The target was a bacterial SnoaL-like domain-containing protein.

Target sequence: MSSSEAALALGRTFHQALVSADWSGIRALLHDDATWTLPGDNTISGTADGADAVVERAQRIASYGLDFKLLHLLVSRENLALSLHNTARREDVVLDEHLATVCRLRDGKIASIETYLSDVPGMNAFFV

Starting sequence of the 64-residue minibinder: SEIDKQIKAANEMLSEYTKKYAAKKQEMRESGEATEEEEEGSRSNFQKMAGFLRGILRILRSLQ

The two are predicted to dock like this:
Amino acid sequence: MSSSEAALALGRTFHQALVSADWSGIRALLHDDATWTLPGDNTISGTADGADAVVERAQRIASYGLDFKLLHLLVSRENLALSLHNTARREDVVLDEHLATVCRLRDGKIASIETYLSDVPGMNAFFV
Amino acid sequence: SEIDKQIKAANEMLSEYTKKYAAKKQEMRESGEATEEEEEGSRSNFQKMAGFLRGILRILRSLQ
Repeated sequence: MSSSEAALALGRTFHQALVSADWSGIRALLHDDATWTLPGDNTISGTADGADAVVERAQRIASYGLDFKLLHLLVSRENLALSLHNTARREDVVLDEHLATVCRLRDGKIASIETYLSDVPGMNAFFV
Repeated sequence: SEIDKQIKAANEMLSEYTKKYAAKKQEMRESGEATEEEEEGSRSNFQKMAGFLRGILRILRSLQ
């Protein structure tokens, strides 16, 4: 299996683990010192430092009842990007976010994650 | 081919994100209540995303 094919498979595994709330599955894809950075000023923003913190953030995001639709997977060198359409509704607040989660890979595992958002104010309004 | 699929995906992402940013920028302008910091934060976030996608496209096109 080429490194590109392995990275694409990792991306599909990551997304499936999110959808199924398979947190040990997420943890298995991360280096111990993995990080995750999200912009904004909300309950899930900033840098999660360390794999346990990364998993905790994923759990926190999912606790809001999100639908995680995977639109595209991109692989370039040691980067894997997931294009997601995340939706949710909470009373009169709607989340409708198109984002890219970019994972830098090292030795077949995620070393760092950076998420690029299309609507930071909407994320701030939803994640309270 | 897989490269062609990824080029198409990257172009669709860029188009989708550009549309979302343009709509949000117009919304902030019409409200008149967005601070300069909020406008710059939105612009910076979009520029980072667009830069990443254009970088991927450059690499993918070189592999054709």

All structures and mutational effects described here were computed, and none was measured experimentally.

The first design carried Lys48Phe in helix 2 of the binder, where the lysine lay against target Tyr116. Predicted affinity fell sharply, and the starting sequence remained the baseline. The mutant could not be placed reliably on the target, so no contacts were available to explain the loss. A rigid ring may have fitted poorly where a flexible, charged chain had been.

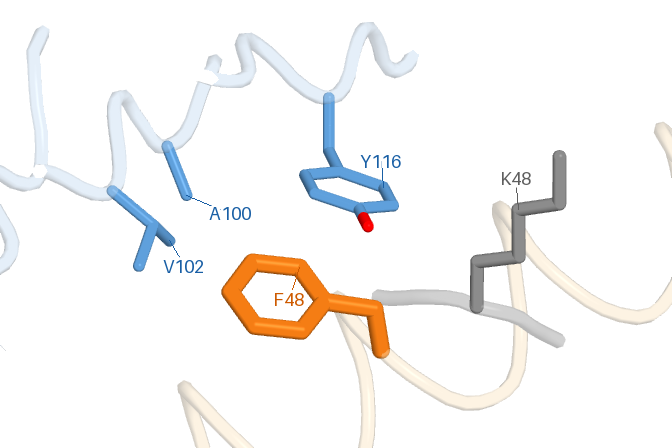
Lys48Phe near target Ala100, Val102 and Tyr116, with the old side chain in gray, the new one in orange and target residues in blue. In every panel, a dashed line is a polar contact in that particular model; only those that persist from model to model count as bonds in the text.

Tyr17Met replaced a helix 1 tyrosine that contacted target His98 and Leu99 and hydrogen-bonded to the backbone of Leu99 and Ala100. The modelled interaction got stronger, and this design became the baseline. Methionine kept both side-chain neighbours and added target Ser118, although the hydrogen bonds disappeared, as did the contacts of binder Lys24 with target Pro121 and binder Met49 with target Ala100. A pliable nonpolar chain probably fitted this surface well enough to outweigh those losses.

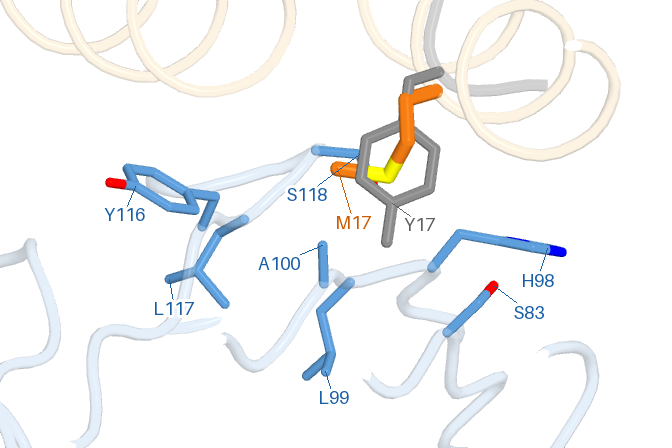
Tyr17Met among target His98, Leu99, Ala100 and Ser118.

Asn45Lys altered a helix 2 residue that rested on target Leu117 and hydrogen-bonded to its backbone. The mutation was predicted to weaken binding greatly and was discarded. No dependable binding mode emerged. A neutral amide can both donate and accept hydrogen bonds, whereas lysine only donates and is costly to remove from water, which may have made it a poor partner for this stretch of backbone.

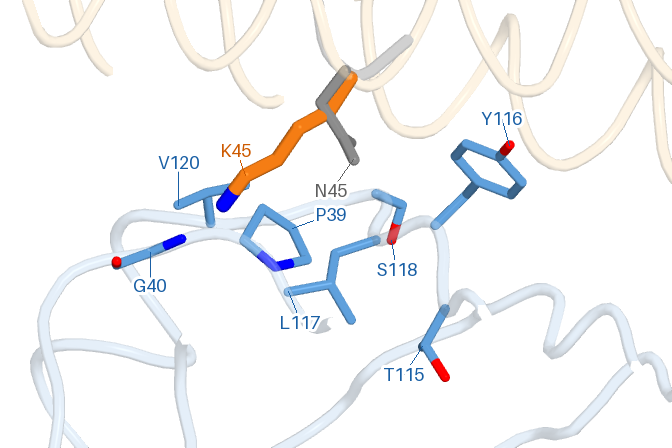
Asn45Lys, superimposed on the earlier design's pose, near target Pro39, Tyr116, Leu117 and Val120.

Further along helix 2, Ile59Tyr changed a residue in contact with target Arg77. Predicted affinity increased, and the tyrosine joined Met17 in the baseline. It lay against the same arginine, while binder Gln6 gained contact with target Leu74 and binder Lys20 with target His98. An aromatic ring offers a broad face to the flat, positively charged end of arginine, a plausible advantage over an aliphatic chain.

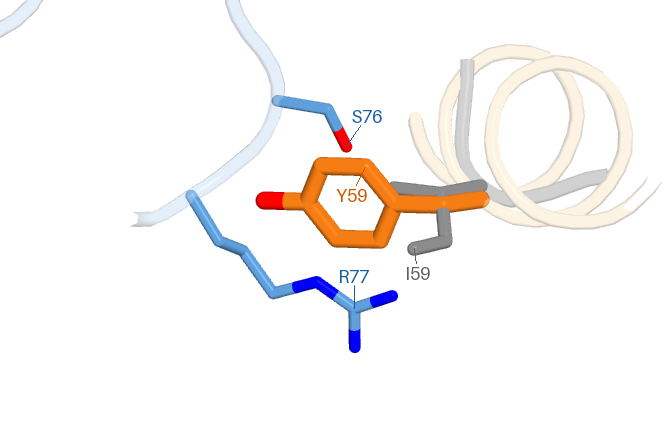
Ile59Tyr beside target Ser76 and Arg77.

Gln6Arg and Tyr21Phe were introduced together in helix 1. The glutamine touched target Leu74 and hydrogen-bonded to the backbone of Leu73 and Val75, while the tyrosine only grazed target Ser118. This design was expected to be a weaker binder and was not kept. Arg6 made no such hydrogen bonds and merely brushed target Leu74 and Val75, and Phe21 remained as peripheral as the tyrosine. Loss of the backbone bonds was the likelier cause, though the two mutations were not separated.

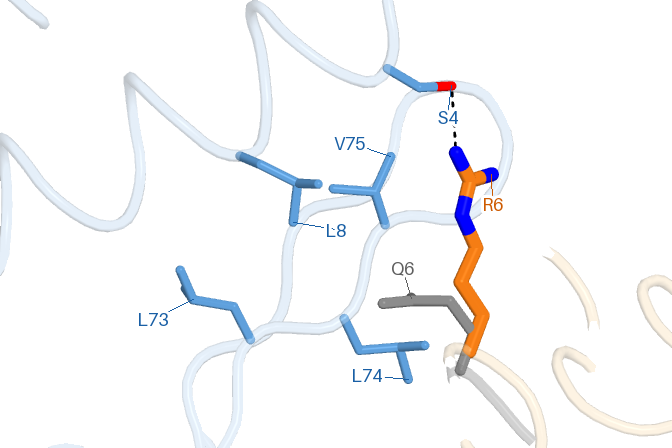
Gln6Arg alongside target Leu73, Leu74 and Val75.

The next design combined Met49Pro with Tyr59Ile, at binder positions that contacted target Tyr116 and Arg77, respectively. The modelled interaction became much weaker, leaving the baseline as it was. The complex was too uncertain for contacts to be assigned. Proline lacks the backbone NH needed within a helix and may have distorted helix 2, while the return to isoleucine undid an earlier gain.

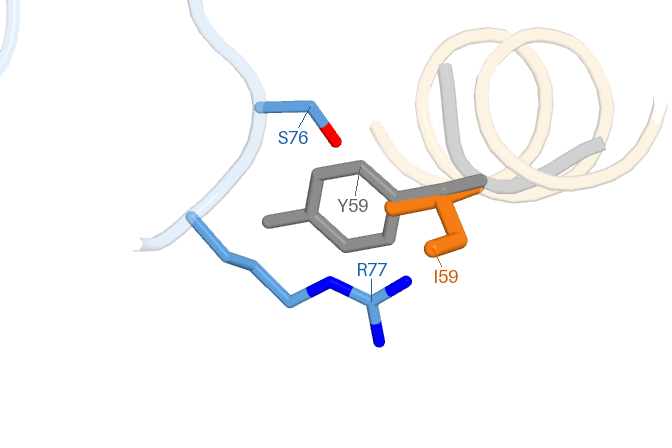
Tyr59Ile, overlaid on the earlier design's pose, with target Ser76 and Arg77.

Tyr59Ile was also paired with Gln6Asn, changing both the ring against target Arg77 and the amide bonded to the backbone of target Leu73 and Val75. Predicted affinity decreased steeply, and neither mutation was retained. Ile59 still met target Arg77, and Asn6 kept the contact with target Leu74 and the bond to Val75, but not the bond to Leu73. The shorter reach of asparagine may have compounded the cost of removing the tyrosine.

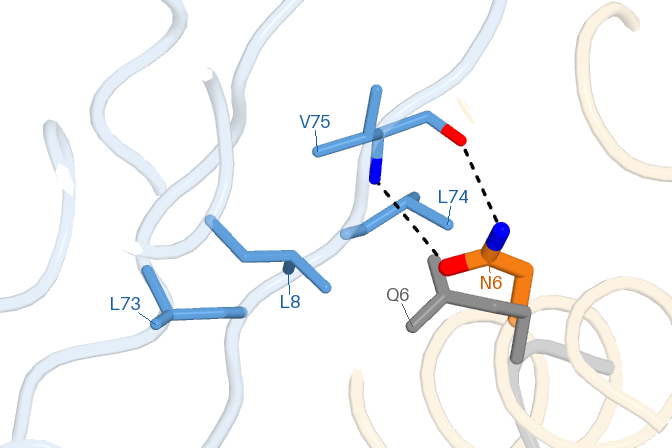
Gln6Asn facing target Leu73, Leu74 and Val75.

Lys20Asp reversed the charge of a helix 1 residue lying against target His98 and Ser118. The result was expected to be a far weaker binder, so the lysine stayed. Asp20 touched target Ser118 and hydrogen-bonded to it, and binder Tyr59 gained contact with target Ser76. However, the aspartate no longer reached target His98 and sat close to Glu97. Repulsion between the two carboxylates probably outweighed the new bond.

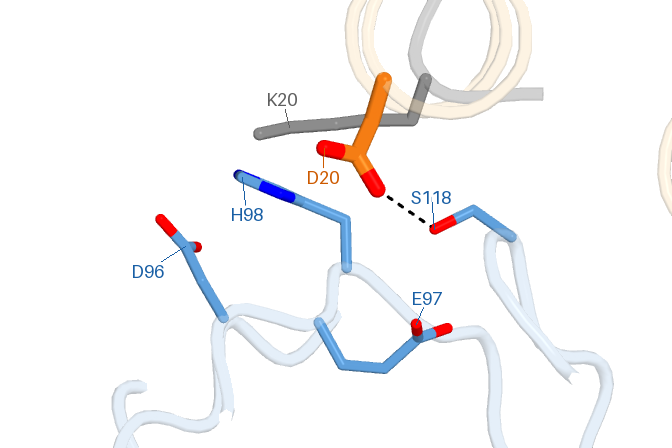
Lys20Asp with target Asp96, Glu97, His98 and Ser118.

Gln6Leu and Lys48Met made two polar binder residues nonpolar, the first having bonded to the target backbone on either side of Leu74 and the second having leaned on target Tyr116. A large fall in predicted affinity followed, and the pair was dropped. The binder had no well-defined position on the target. Leucine cannot reproduce the glutamine's hydrogen bonds and methionine lacks the lysine's charge, so either change could have contributed.

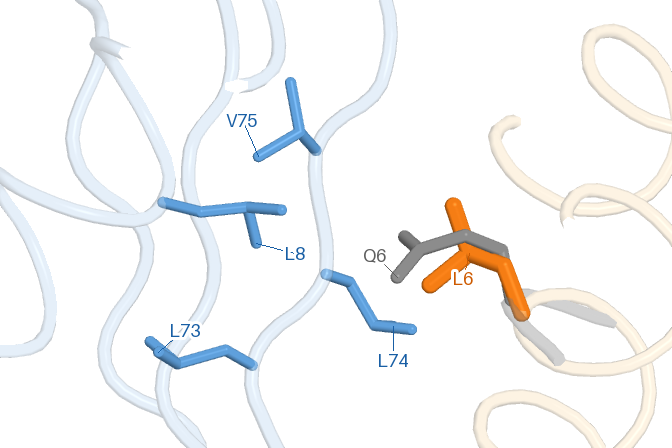
Gln6Leu, placed on the earlier design's pose, near target Leu73, Leu74 and Val75.

Another design joined Gln6Leu to Met17Leu, replacing the same backbone-bonded glutamine along with the methionine that contacted target His98, Leu99 and Ser118. Together they were predicted to weaken binding severely, and the baseline was unchanged. Again no trustworthy complex was obtained. The missing amide at position 6 offered one explanation, and whether a branched leucine alone would be tolerated at position 17 remained unknown.

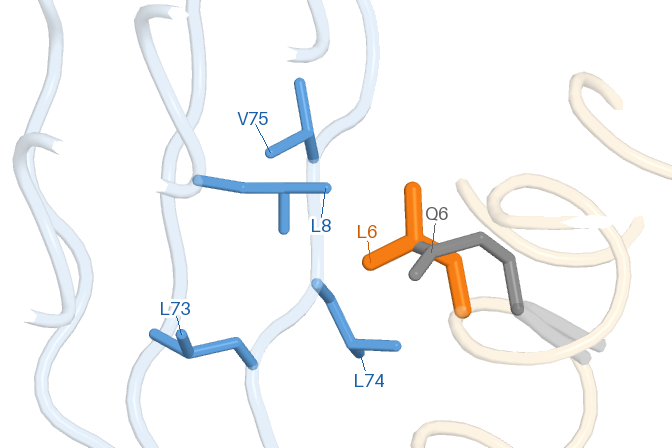
Gln6Leu in the Gln6Leu/Met17Leu design, superimposed on the earlier pose, with target Leu8, Leu73, Leu74 and Val75.

Near the binder's N terminus, Glu2Ala shortened a side chain that only skimmed target Leu8. Predicted affinity was essentially unchanged, and the mutation was not adopted. Alanine made no persistent contact with the target, and binder Lys20 lost its contact with target His98. Position 2 apparently lay too far towards the edge of the interface to matter much.

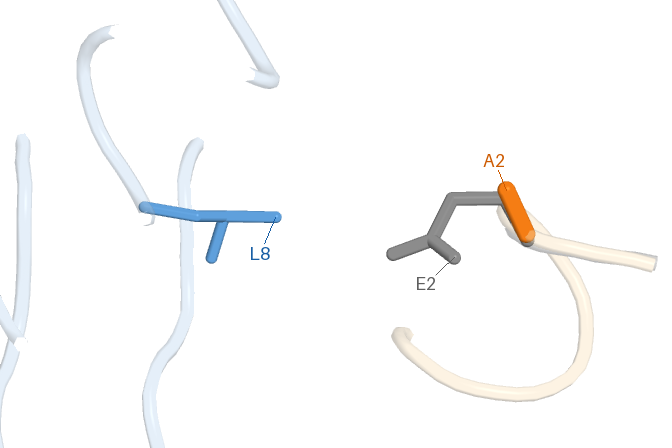
Glu2Ala and target Leu8.

Tyr59Met exchanged the binder ring lying against target Arg77 for a flexible thioether chain. The modelled interaction got weaker, and tyrosine was kept. Methionine settled on target Ser76 instead of Arg77, and the contact between binder Lys20 and target His98 was lost. Since both isoleucine and methionine fared worse than tyrosine, hydrophobicity alone seemed a poor substitute for a ring beside the arginine.

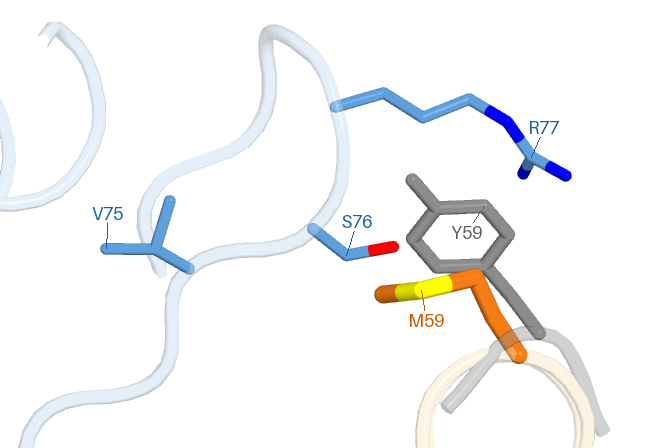
Tyr59Met next to target Val75, Ser76 and Arg77.

Ser42Asn and Asn45Gln lengthened two polar residues a turn apart in helix 2. The serine had scarcely reached target Val120 and Pro121, while the asparagine contacted target Tyr116 and Leu117 and bonded to the Leu117 backbone. Predicted affinity rose substantially, and both mutations entered the baseline. Asn42 formed a hydrogen bond to the backbone of target Val120, and Gln45 preserved the Leu117 bond while reaching target Pro39. Binder Glu38 also gained contact with target Pro121, whereas binder Met17 lost target Ser118. The longer side chains probably spanned the gap to the target backbone better, although neither could be credited alone.

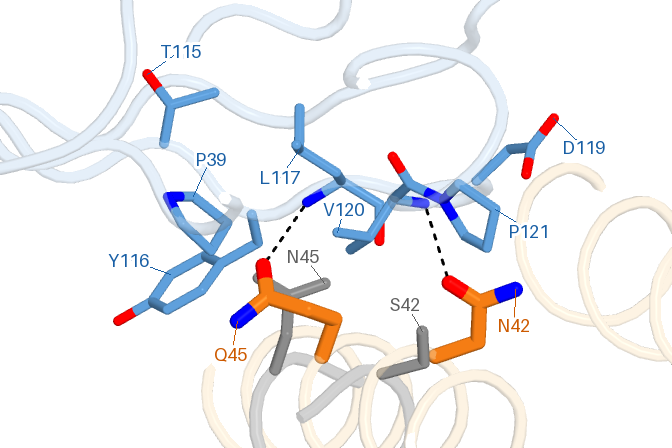
Ser42Asn and Asn45Gln with target Pro39, Leu117, Val120 and Pro121.

In helix 1, Glu12Asp shortened a residue resting on target His72, and Lys24Glu replaced the salt-bridge partner of target Asp119. The modelled interaction stayed about as strong, and the baseline was retained. Asp12 still touched target His72, and Glu24 remained against target Asp119 despite their like charges. Binder Glu16 and Met28 gained contacts with target His72 and Pro121, respectively, while binder Ala9 lost His72. Either the salt bridge contributed little or the other changes offset its loss.

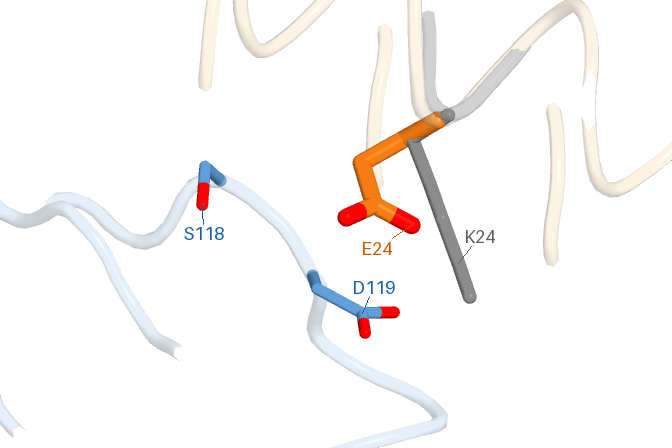
Lys24Glu beside target Ser118 and Asp119.

Asn42Val and Gln45Asn altered the binder amides bonded to the backbone of target Val120 and Leu117, the glutamine also touching target Pro39. This design was expected to be a much weaker binder and was set aside. Val42 contacted target Pro121 but could not bond to Val120, and Asn45 kept the Leu117 bond without reaching Pro39. Elsewhere, binder Met13 gained target Leu74, but binder Gln6 lost its bond to target Leu73 and binder Ala9 its contact with target His72. The result supported the inference that this region rewarded hydrogen bonding combined with sufficient reach.

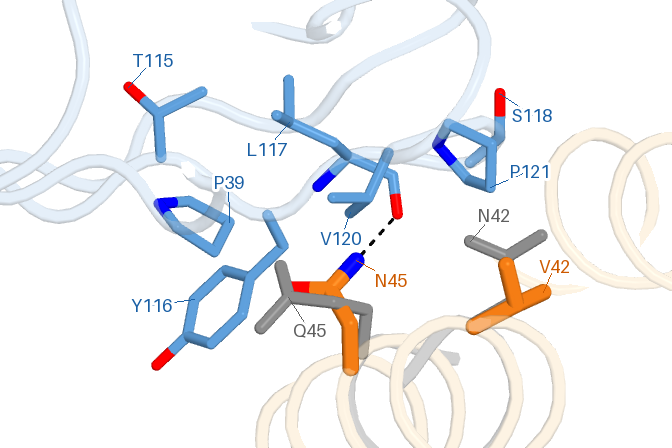
Asn42Val and Gln45Asn among target Pro39, Leu117, Val120 and Pro121.

Gln45Leu was combined with Ile56Val in helix 2. The glutamine contacted target Pro39 and bonded to the Leu117 backbone, and the isoleucine sat against target Leu74 and Ser76. Predicted affinity decreased, so neither mutation was carried forward. Leu45 touched target Pro39, Tyr116 and Leu117 without a hydrogen bond, while Val56 kept the isoleucine's partners. Binder Met13 gained target Leu74, and binder Glu38 lost target Pro121. Nonpolar contact probably failed to replace the backbone bond, though the smaller valine may also have played a part.

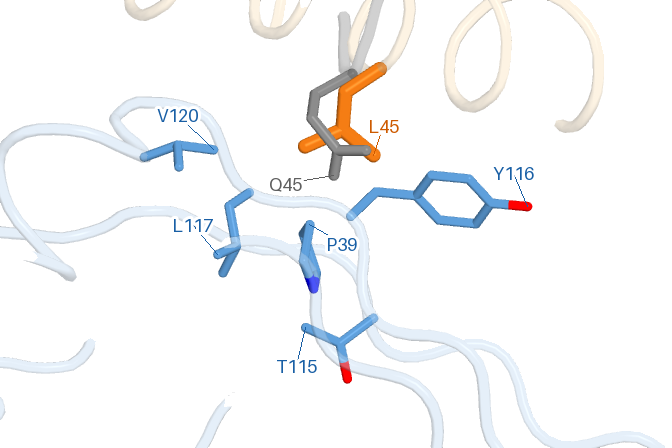
Gln45Leu near target Pro39, Tyr116 and Leu117.

Phe52Tyr added a hydroxyl to the helix 2 ring that lay on target Asn79, Ala81 and Val102. Predicted affinity held roughly steady, and phenylalanine remained in the baseline. Tyrosine contacted target Ala81 and Val102 but not Asn79, while target His72 gained binder Glu16 as a neighbour and lost binder Ala9. The ring common to both residues presumably supplied what this largely nonpolar patch needed.

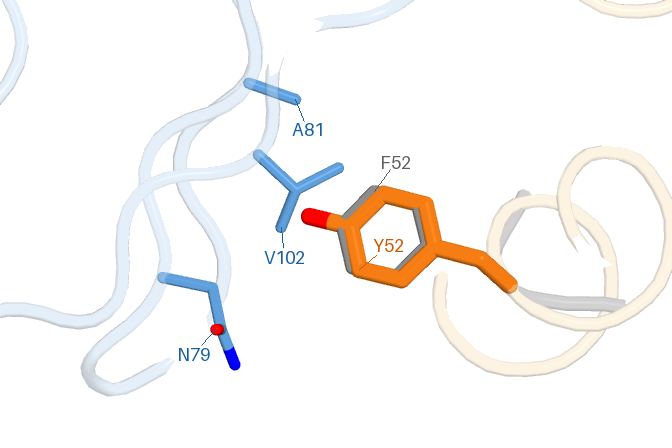
Phe52Tyr with target Asn79, Ala81 and Val102.

The best design overall carried Tyr17Met, Ser42Asn, Asn45Gln and Ile59Tyr. Its interface was modelled with confidence, and its predicted affinity was far higher than that of the starting sequence.

Final sequence: SEIDKQIKAANEMLSEMTKKYAAKKQEMRESGEATEEEEEGNRSQFQKMAGFLRGILRYLRSLQ

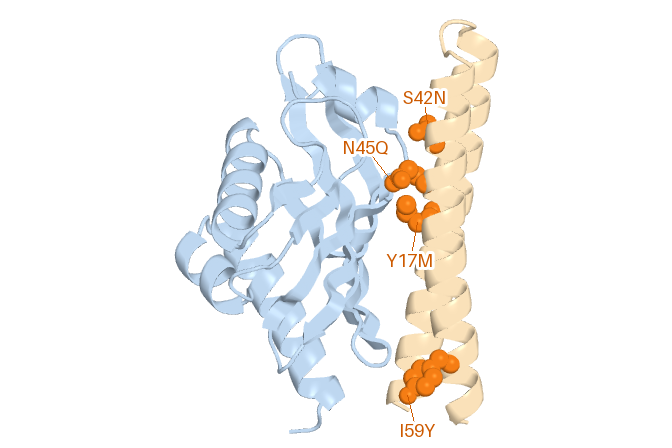
The whole final complex, with the target in pale blue, the binder in pale orange and the side chains that differ from the start as orange spheres.

Taken together, the predictions favored a binder that met the target's backbone with neutral amides of suitable length: Gln6 for target Leu73 and Val75, Asn42 for target Val120, and Gln45 for target Leu117. Most of this evidence came from paired mutations, so the individual contributions remained uncertain. Single mutations supported a flexible, nonpolar Met17 beside target His98, an aromatic Tyr59 against target Arg77, lysine over aspartate at position 20, and lysine over phenylalanine at position 48, beside target Tyr116. Either phenylalanine or tyrosine served at position 52, over target Ala81 and Val102. Binder Met13, Met49 and Ile56 supplied further nonpolar contact but were never varied alone, while positions 2, 12 and 24 tolerated the changes tried.

The predictions argued against exchanging the backbone-binding amides for charged, aliphatic or shorter side chains, placing a negative charge near target Glu97, removing the ring beside target Arg77 and, probably, putting proline within helix 2.